Redesigning a minibinder against a bacterial AAA+ ATPase domain-containing protein

The target is a bacterial AAA+ ATPase domain-containing protein, represented by this sequence: MPDVQRKIVIVSGAPGAGKTTLAVPLAQRLGFPLFSKDFIKETLTDVFGDGGGDLAASRRIGGASMELIWSLASRAPHAVLEANFRPHSDYERNKLTGLGASIIEVHCDCGPAETARRFRKRAAASEHHAAHPLKELPPEMLAEYDCPMGLGAIIEVDTRTPVDLDRVVADVRRLLL

The starting minibinder is: MTSQELFLKGLKEFAPNFGDKEKALVDLLVSAFYKTEKDPERRELIKETGKEVQEIYEEVAKQ

In silico complex, binder last:
């Protein structure tokens, strides 16, 4: 039997819910590596091109980015994973449970109206990366983010107000014991 | 630290745990990071990470 349980922290929530702003400093404070889908996807898009804004091309690179994360995370004793984990996707739920790790979920939420607003604002920004061609979050996609993944202990983070990072870190550390 | 730095940290730390599939994926990722990075200091960090990871693979292979 392995003597040490692998420990995976996921940072979850809808696109636009404030995940990346939290995930980077959280990983740094924990001393964990960060496997972020958007970072990998943007890098791969820079190498392979954006397909002229084609959504299917964006989804293919996004899928490849997630497959890279699953493979690396399967070998990691600990990590923070940050992605737009879909709560009702059997595929993603099975990939997470298949890691064989103790999962802690830091779930970012700002409500559907604020999520939609933030997504449109980011998509319109001049620094917005070509890897992300959607101009607004489709309402049916937003509706899928009605709950956390729920595959382990959950820390709910309300990102409508400034996040108390010290408290989130303390809560995660307590759950890692 | 940046997302890239946190990622590279993990590649070095977990290199002893990678099988052939992960080694190939890491090689592709490090190459992609290097190809797309413009900051000379960050390019050097990526290059050194790739070198260190390969040295770890070689050391593990001697066991």
């Amino acid at each position: 039997m392995p003597d040490v349980q692998r420990k995976i922290v996921i940072v979850s929530g809808a696109p636009g819910a404030g995940k990346t702003t939290l995930a980077v400093p959280l990983a740094q404070r924990l001393g964990f590596p960060l496997f972020s889908k958007d970072f990998i996807k943007e890098t791969l898009t820079d190498v392979f091109g954006d397909g002229g804004g084609d959504l299917a091309a964006s989804r293919r690179i996004g899928g490849a980015s997630m497959e890279l994360i699953w493979s690396l995370a399967s070998r990691a004793p600990h990590a923070v994973l940050e992605a737009n984990f879909r709560p009702h996707s059997d595929y993603e739920r099975n990939k997470l449970t298949g890691l064989g790790a103790s999962i802690i979920e830091v779930h970012c939420d700002c409500g559907p109206a604020e999520t939609a607003r933030r997504f449109r604002k980011r998509a319109a920004a001049s620094e917005h990366h070509a890897a992300h061609p959607l101009k607004e979050l489709p309402p049916e996609m937003l509706a899928e983010y009605d709950c956390p993944m729920g595959l382990g202990a959950i820390i709910e983070v309300d990102t409508r107000t400034p996040v108390d990072l010290d408290r989130v870190v303390a809560d995660v550390r307590r759950l890692l014991l | 630290m940046t997302s890239q730095e946190l990622f590279l940290k993990g590649l070095k730390e977990f290199a002893p745990n990678f099988g052939d599939k992960e080694k190939a994926l890491v090689d592709l990722l490090v190459s992609a990071f290097y190809k797309t990075e413009k900051d000379p200091e960050r390019r050097e960090l990526i290059k050194e990470t790739g070198k260190e990871v390969q040295e770890i693979y070689e050391e593990v292979a001697k066991q």

All structures and binding effects described here come from computer prediction rather than laboratory measurement.

The first step changes the binder's phenylalanine 33 to methionine. With this replacement included, the binder is predicted to fall far short of the starting design. Phe33, in the second helix, rests against the target's Phe39 and Thr43. The methionine variant cannot be placed reliably, so its contacts are unknown, though a flexible chain may be a poor substitute for the ring. The starting sequence remains the working design.

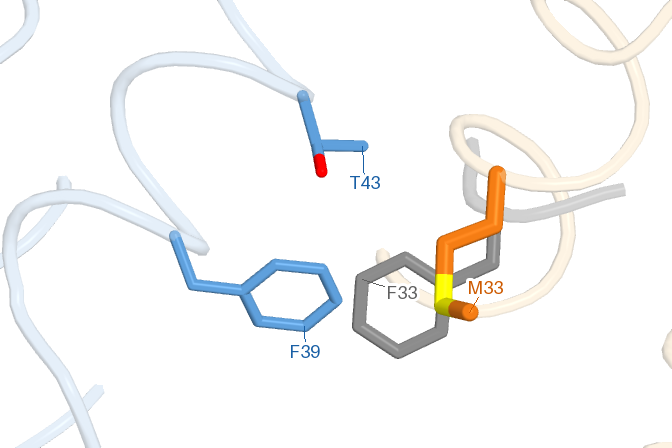
Phenylalanine 33 to methionine is overlaid on the earlier design's pose, with the old side chain gray, the new one orange, and target Phe39 and Thr43 blue. Each close-up shows one of several predicted models, with close polar atoms joined by dashes; some don't hold up in repeat predictions, and the text doesn't count them.

The next step changes phenylalanine 7 to glutamate in the binder's first helix. Incorporating it is predicted to reduce affinity. Phe7 lies against the target's Phe35, Phe39, Ile40 and Leu72. Glutamate loses Leu72 but reaches target Leu34 and hydrogen bonds to the backbone of Ser36. That bond probably cannot repay the cost of moving a charge from water into oily surroundings. Phe7 stays.

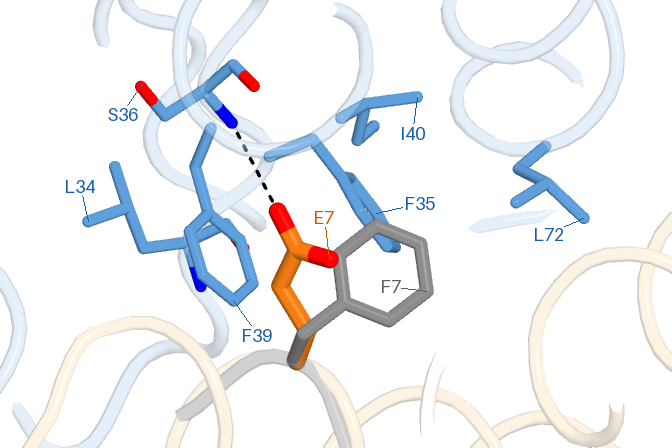
Phenylalanine 7 to glutamate is shown with target Leu34, Phe35, Ser36, Phe39, Ile40 and Leu72.

Two first-helix replacements follow together, leucine 6 to glutamate and lysine 9 to glutamate. With them, the modelled complex seems far more loosely bound. Binder Leu6 touches the target's Val24, Ala27, Gln28 and Leu34, while Lys9 donates a hydrogen bond to the backbone of target Gly31. The variant has no dependable pose. Glutamate seems ill suited to either role, but the two effects cannot be separated, and both replacements are dropped.

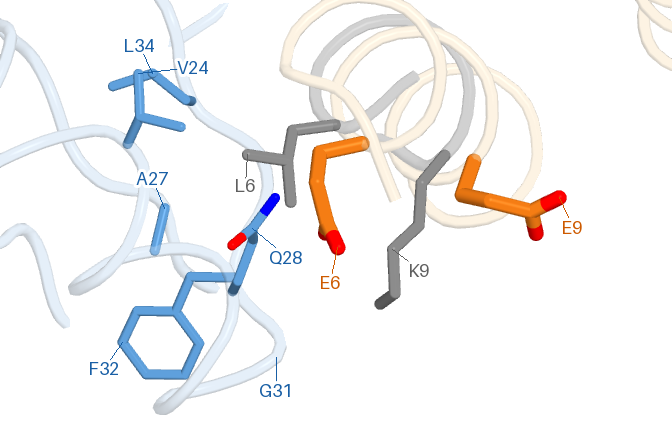
Leucine 6 to glutamate and lysine 9 to glutamate are shown with target Val24, Ala27, Gln28, Gly31 and Leu34.

Further along that helix comes phenylalanine 14 to leucine. The computed verdict is improved binding. The ring contacts the target's Pro33, Ala76, Pro77 and His78, whereas leucine keeps Pro33 and Ala76 and adds Phe35. Elsewhere, binder Leu6 leaves target Ala27 and binder Lys9 loses its hydrogen bond. A closer hydrophobic fit beside Phe35 may outweigh these losses. Leu14 enters the working design.

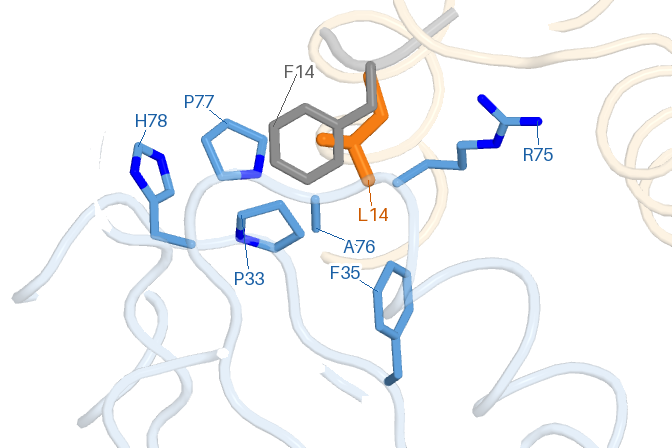
Phenylalanine 14 to leucine is shown with target Pro33, Phe35, Ala76, Pro77 and His78.

The next step pairs phenylalanine 7 to leucine with phenylalanine 33 to leucine. In predicted binding, this variant is greatly improved. Binder Leu7 keeps the target's Phe35 and Phe39 but gives up Ile40 and Leu72, and binder Leu33 still meets Phe39 and Thr43. The backbone of binder Asn17 gains a hydrogen bond to target Arg75, while binder Glu13 loses one to target His78. Smaller hydrophobic side chains may let the helices settle better, although neither replacement can be credited alone. Both are carried forward.

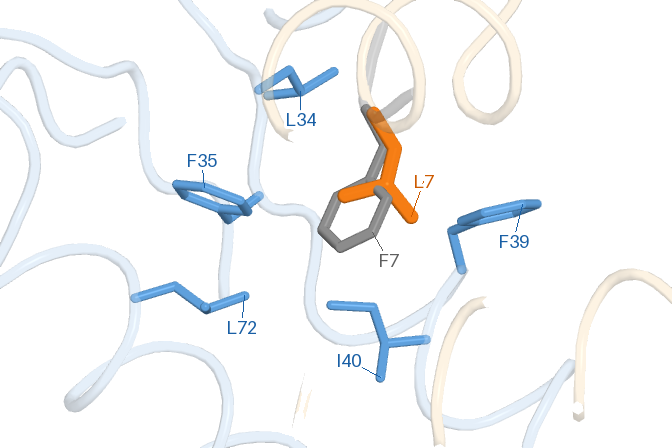
Phenylalanine 7 to leucine is shown with target Leu34, Phe35, Phe39, Ile40 and Leu72.

In the loop joining those helices, a step changes phenylalanine 18 to tyrosine. As long as it is included, the binder is expected to trail the working design by a wide margin. Phe18 lies against the target's Leu72 and Arg75, but tyrosine keeps only Leu72. Although binder Leu11 gains target Leu72, binder Leu14, Glu22 and Leu29 lose target Pro33, Leu72 and Leu68, respectively. Accommodating the added hydroxyl seems to disturb packing well beyond the loop. Phe18 stays.

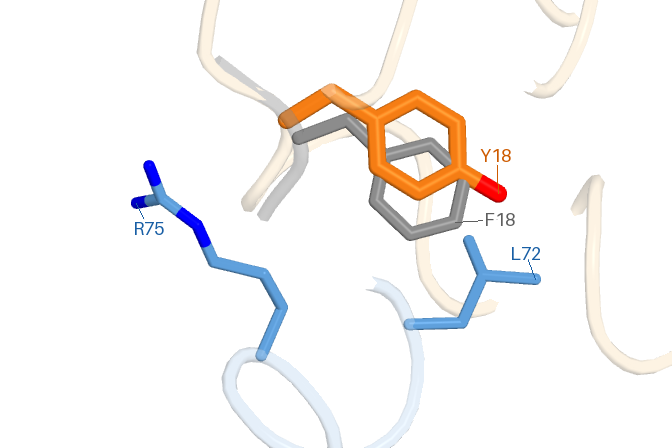
Phenylalanine 18 to tyrosine is shown with target Leu72 and Arg75.

Next come serine 3 to leucine in the first helix and valine 26 to aspartate in the second. Incorporating them is predicted to reduce affinity sharply. Ser3 contacts target Phe39, and Val26 only grazes target Leu72. No trustworthy arrangement emerges for the variant. Aspartate is a poor helix former and would bring charge near a hydrophobic surface, but the leucine could also be responsible. Neither is kept.

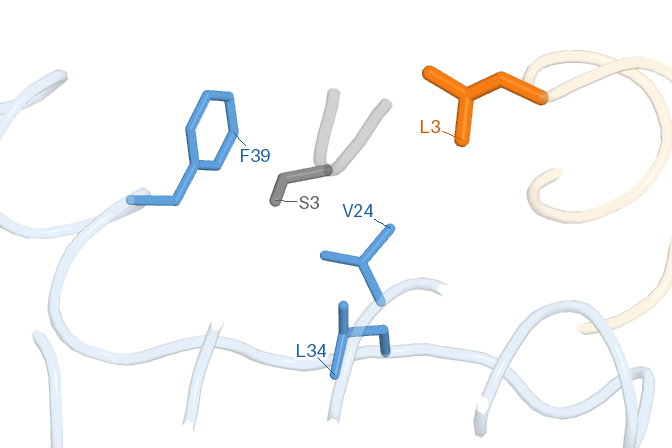
Serine 3 to leucine is overlaid on the earlier design's pose beside target Val24, Leu34 and Phe39.

The following step changes aspartate 20 to glutamate, early in the binder's second helix. With it, the modelled complex seems just as tightly bound. Neither side chain makes a lasting contact with the target, so adding length while keeping the charge plausibly matters little. The working design retains Asp20.

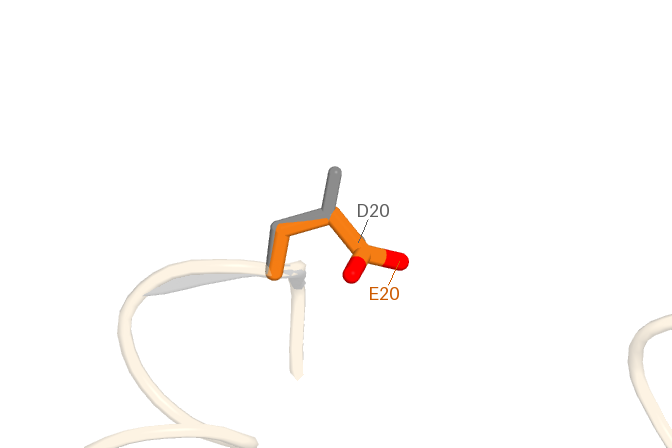
Aspartate 20 to glutamate is shown with no target residue near enough to draw.

Phenylalanine 18 to tyrosine now returns alongside leucine 25 to phenylalanine in the second helix. The computed verdict is greatly reduced binding. Tyr18 again loses target Arg75, and binder Leu29 again leaves target Leu68. Phe25 keeps Leu68 and adds target Ser71, which binder Glu22 also now presses against. Tyrosine alone already produces a large predicted loss, so this step says little about Phe25. Both are discarded.

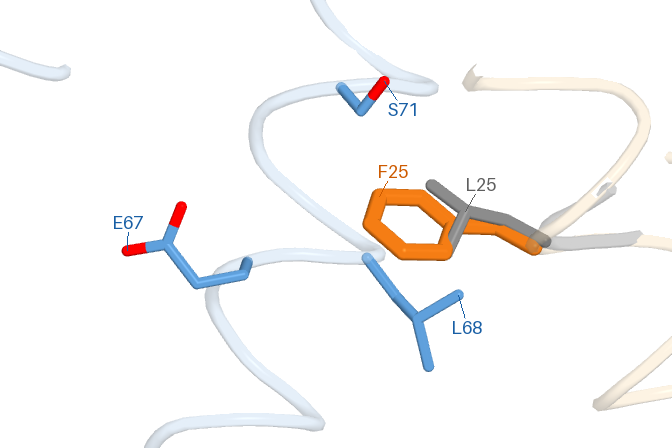
Leucine 25 to phenylalanine is shown with target Glu67, Leu68 and Ser71.

Another loop replacement is phenylalanine 18 to tryptophan. In predicted binding, this variant is severely impaired. Tryptophan still touches the target's Leu72 and Arg75, but its neighbors suffer. Binder Asn17 loses its hydrogen bond to the Arg75 backbone, Glu22 loses its bond to target Ser71, and Leu25 leaves target Leu68. The larger ring may wedge the surfaces apart, and Phe18 is retained.

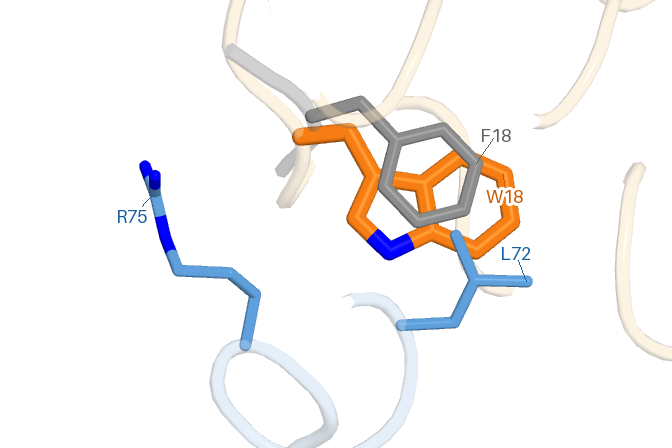
Phenylalanine 18 to tryptophan is shown with target Leu72 and Arg75.

The next step changes leucine 25 to isoleucine. As long as it is included, the binder is expected to outbind the working design. Leucine contacts target Leu68, while isoleucine, which branches nearer the backbone, reaches both Leu68 and Leu72. Binder Leu11, Lys21 and Leu28 also gain target Leu72, Ser71 and Leu44, respectively, though the Asn17 backbone loses its bond to target Arg75. The two side chains are isomers, so shape is the likely explanation. Ile25 is adopted.

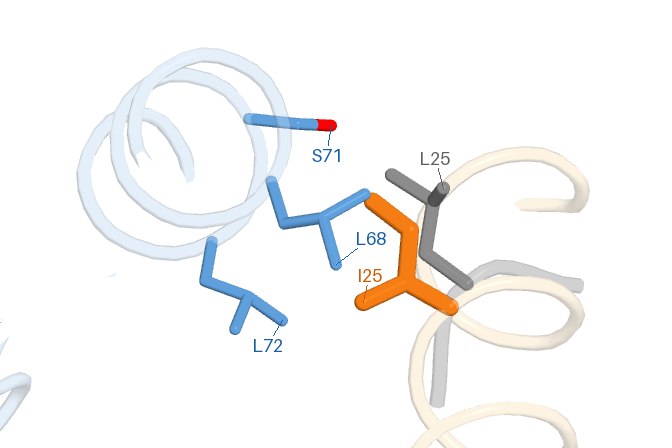
Leucine 25 to isoleucine is shown with target Leu68, Ser71 and Leu72.

Near the binder's amino terminus, a step changes serine 3 to histidine. Incorporating it is predicted to leave affinity about the same. Histidine preserves the contact with target Phe39 and adds target Val24, which suggests that an extra contact need not bring a net benefit. Ser3 stays.

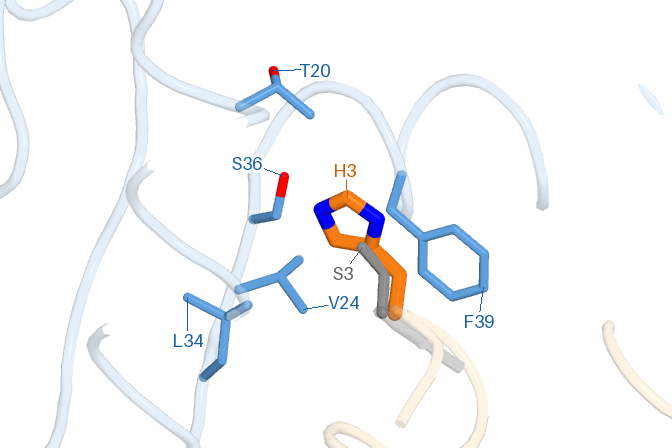
Serine 3 to histidine is shown with target Thr20, Val24, Leu34, Ser36 and Phe39.

Next door comes glutamine 4 to leucine. With it, the modelled complex seems about as tightly bound as before. Either side chain leans on target Phe39. The binder's Asn17 backbone regains its bond to target Arg75, while Leu28 loses target Leu44. A more hydrophobic residue appears to offer little here, and Gln4 remains.

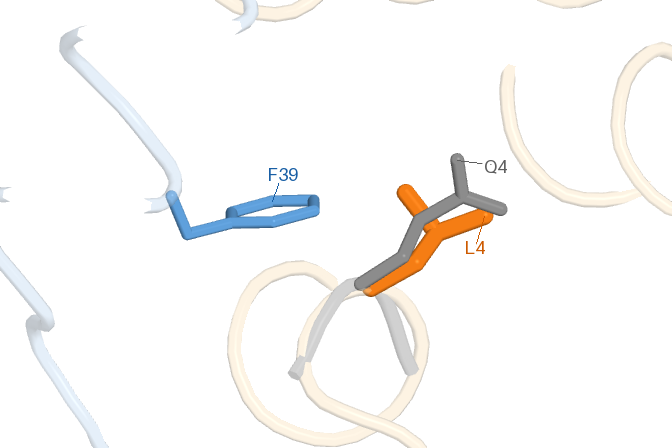
Glutamine 4 to leucine is shown with target Phe39.

The following step combines glycine 19 to phenylalanine, in the loop, with isoleucine 25 to alanine. The computed verdict is reduced binding. Phe19 settles against target Arg75, which glycine hardly reaches, and Ala25 keeps target Leu72 but loses Leu68. The binder gains contacts with target Ala27 and Pro77, yet its Asn17 loses the hydrogen bond to the Arg75 backbone, and its Lys21 and Glu22 leave target Ser71 and Leu72, respectively. A stiffer loop, thinner packing at position 25, or both could be responsible. Neither replacement is kept.

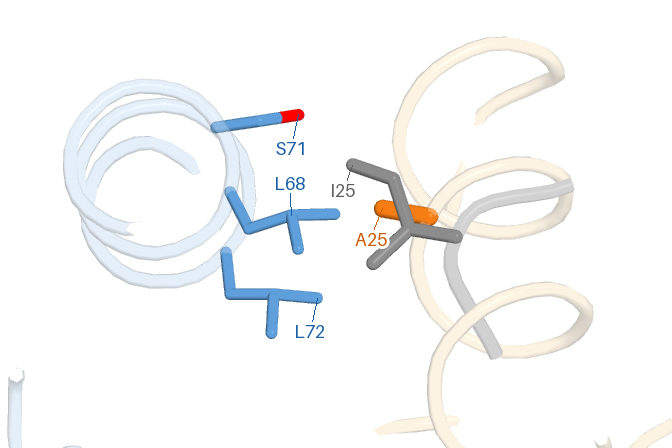
Isoleucine 25 to alanine is shown with target Leu68, Ser71 and Leu72.

A turn further along the second helix comes leucine 28 to isoleucine. In predicted binding, this variant is essentially unchanged. Leu28 rests on target Leu44, which isoleucine only brushes, while binder Leu29 picks up target Ile40. These shifts may offset each other, or both may be minor. Leu28 stays.

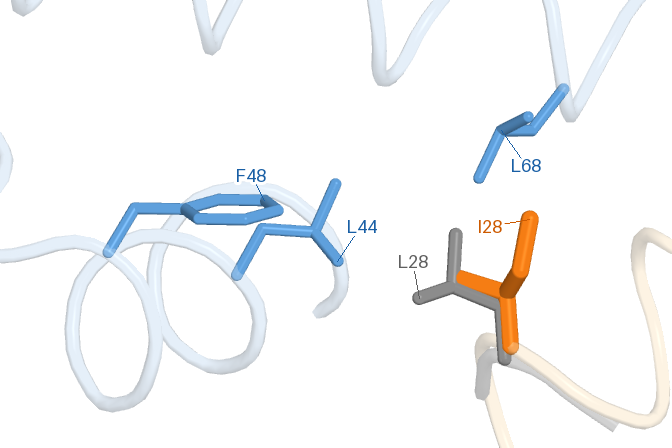
Leucine 28 to isoleucine is shown with target Leu44, Phe48 and Leu68.

The next step joins glutamate 22 to aspartate with isoleucine 25 to asparagine, both in the second helix. With this pair included, the binder is expected to underperform the working design. Asp22 preserves the hydrogen bond to target Ser71 and the salt bridge with target Arg75, and Asn25 still touches target Leu68, but both positions lose target Leu72. Binder Leu14, Lys21 and Leu28 also shed contacts. Since those polar links survive, poorer packing is the likelier cause, though it cannot be assigned to one replacement. Both are dropped.

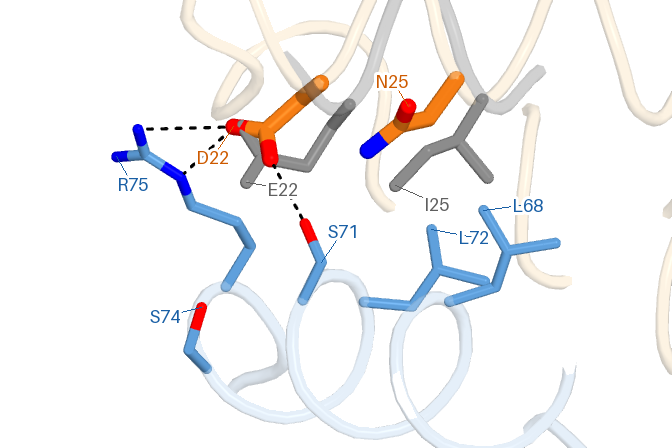
Glutamate 22 to aspartate and isoleucine 25 to asparagine are shown with target Leu68, Ser71, Leu72 and Arg75.

Back in the loop, a step changes glycine 19 to leucine. Incorporating it is predicted to lower affinity. Leucine makes fuller contact with target Arg75 and nothing is lost elsewhere, so the contacts do not explain the result. Glycine can adopt backbone angles that are costly for other residues, and this loop may rely on that freedom. Gly19 is retained.

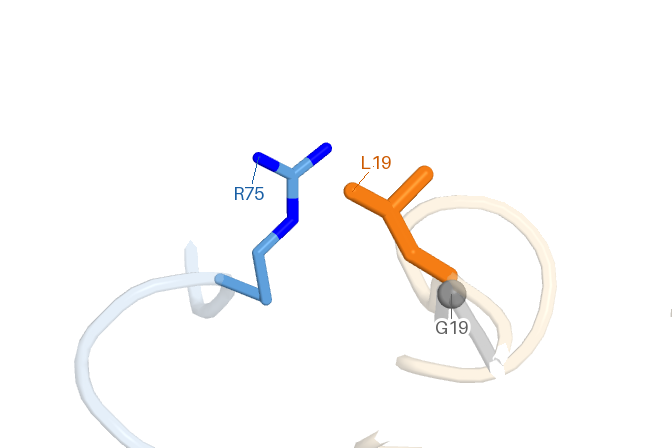
Glycine 19 to leucine is shown with target Arg75.

In the first helix, the next replacement is leucine 11 to tyrosine. With it, the modelled complex seems much more loosely bound. Leu11 sits against target Leu72, whereas tyrosine only skims Leu72 and Phe35. Binder Lys21 loses target Ser71, and target Leu44 trades binder Leu28 for Leu29. The bulky, polar-tipped ring probably fits poorly and shifts the neighboring helix. Leu11 stays.

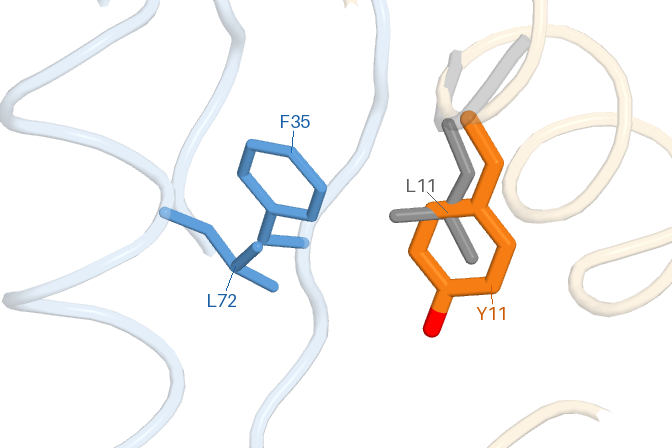
Leucine 11 to tyrosine is shown with target Phe35 and Leu72.

The same helix then receives serine 3 to tryptophan and glycine 10 to lysine. The computed verdict is greatly reduced binding. Ser3 touches target Phe39 and Gly10 lies just within reach of target Pro33, but the variant's placement is too uncertain to read contacts from. Either larger side chain could crowd the interface. The tolerance for histidine at position 3 casts some suspicion on the lysine without settling the matter. Neither is adopted.

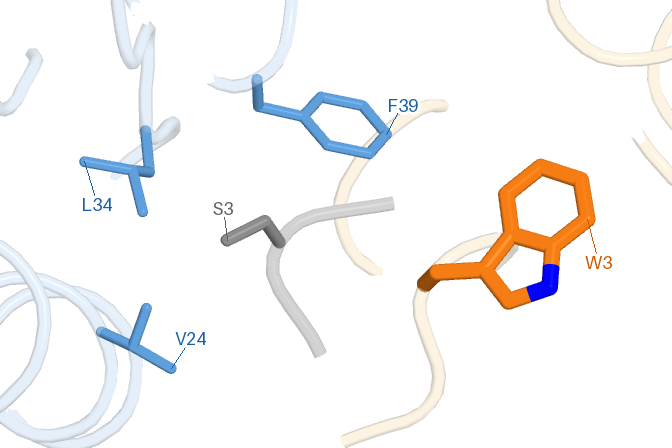
Serine 3 to tryptophan is overlaid on the earlier design's pose beside target Val24, Leu34 and Phe39.

The best design overall carries phenylalanines 7, 14 and 33 to leucine, together with leucine 25 to isoleucine. It is predicted to bind far better than the starting design, and its interface is modelled with confidence.

Its sequence is: MTSQELLLKGLKELAPNFGDKEKAIVDLLVSALYKTEKDPERRELIKETGKEVQEIYEEVAKQ

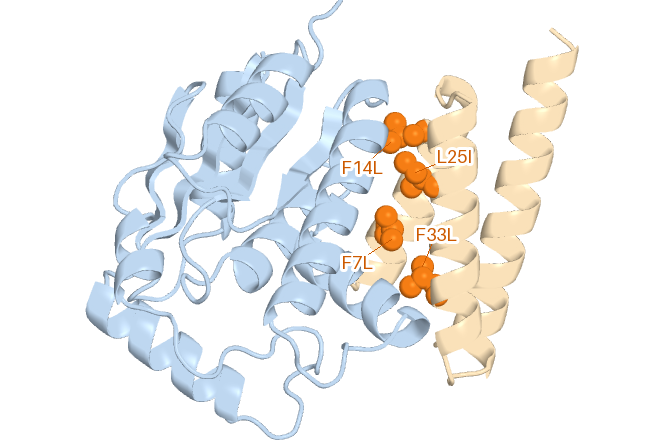
The whole final complex is shown with the target pale blue, the binder pale orange, and side chains that differ from the start as orange spheres.

For this target, the predictions favor medium-sized, branched hydrophobic side chains along two binder helices. On the first, Leu6 covers the target's Val24, Gln28 and Leu34, Leu7 meets Phe35 and Phe39, Leu11 meets Leu72, and Leu14 fits against Pro33, Phe35 and Ala76. On the second, Ile25 spans the target's Leu68 and Leu72, Leu29 adds to the packing at Leu68, and Leu33 covers Phe39 and Thr43.

Between the helices, the predictions favor phenylalanine at binder position 18 and glycine at 19. Flanking them, Asn17 hydrogen bonds to the backbone of target Arg75, and Glu22 links to target Ser71 and Arg75, although no step isolates the value of these bonds. Binder positions 3, 4, 20 and 28 accept the single replacements tried there without clear gain.

The predictions argue against glutamate at binder position 7, tyrosine at 11, tyrosine or tryptophan at 18, leucine at 19 and methionine at 33. Less certainly, because the evidence comes from pairs, they discourage acidic residues at 6, 9 and 26, lysine at 10, and a small or polar residue at 25. Across the interface, they favor a well-matched hydrophobic shape over added bulk.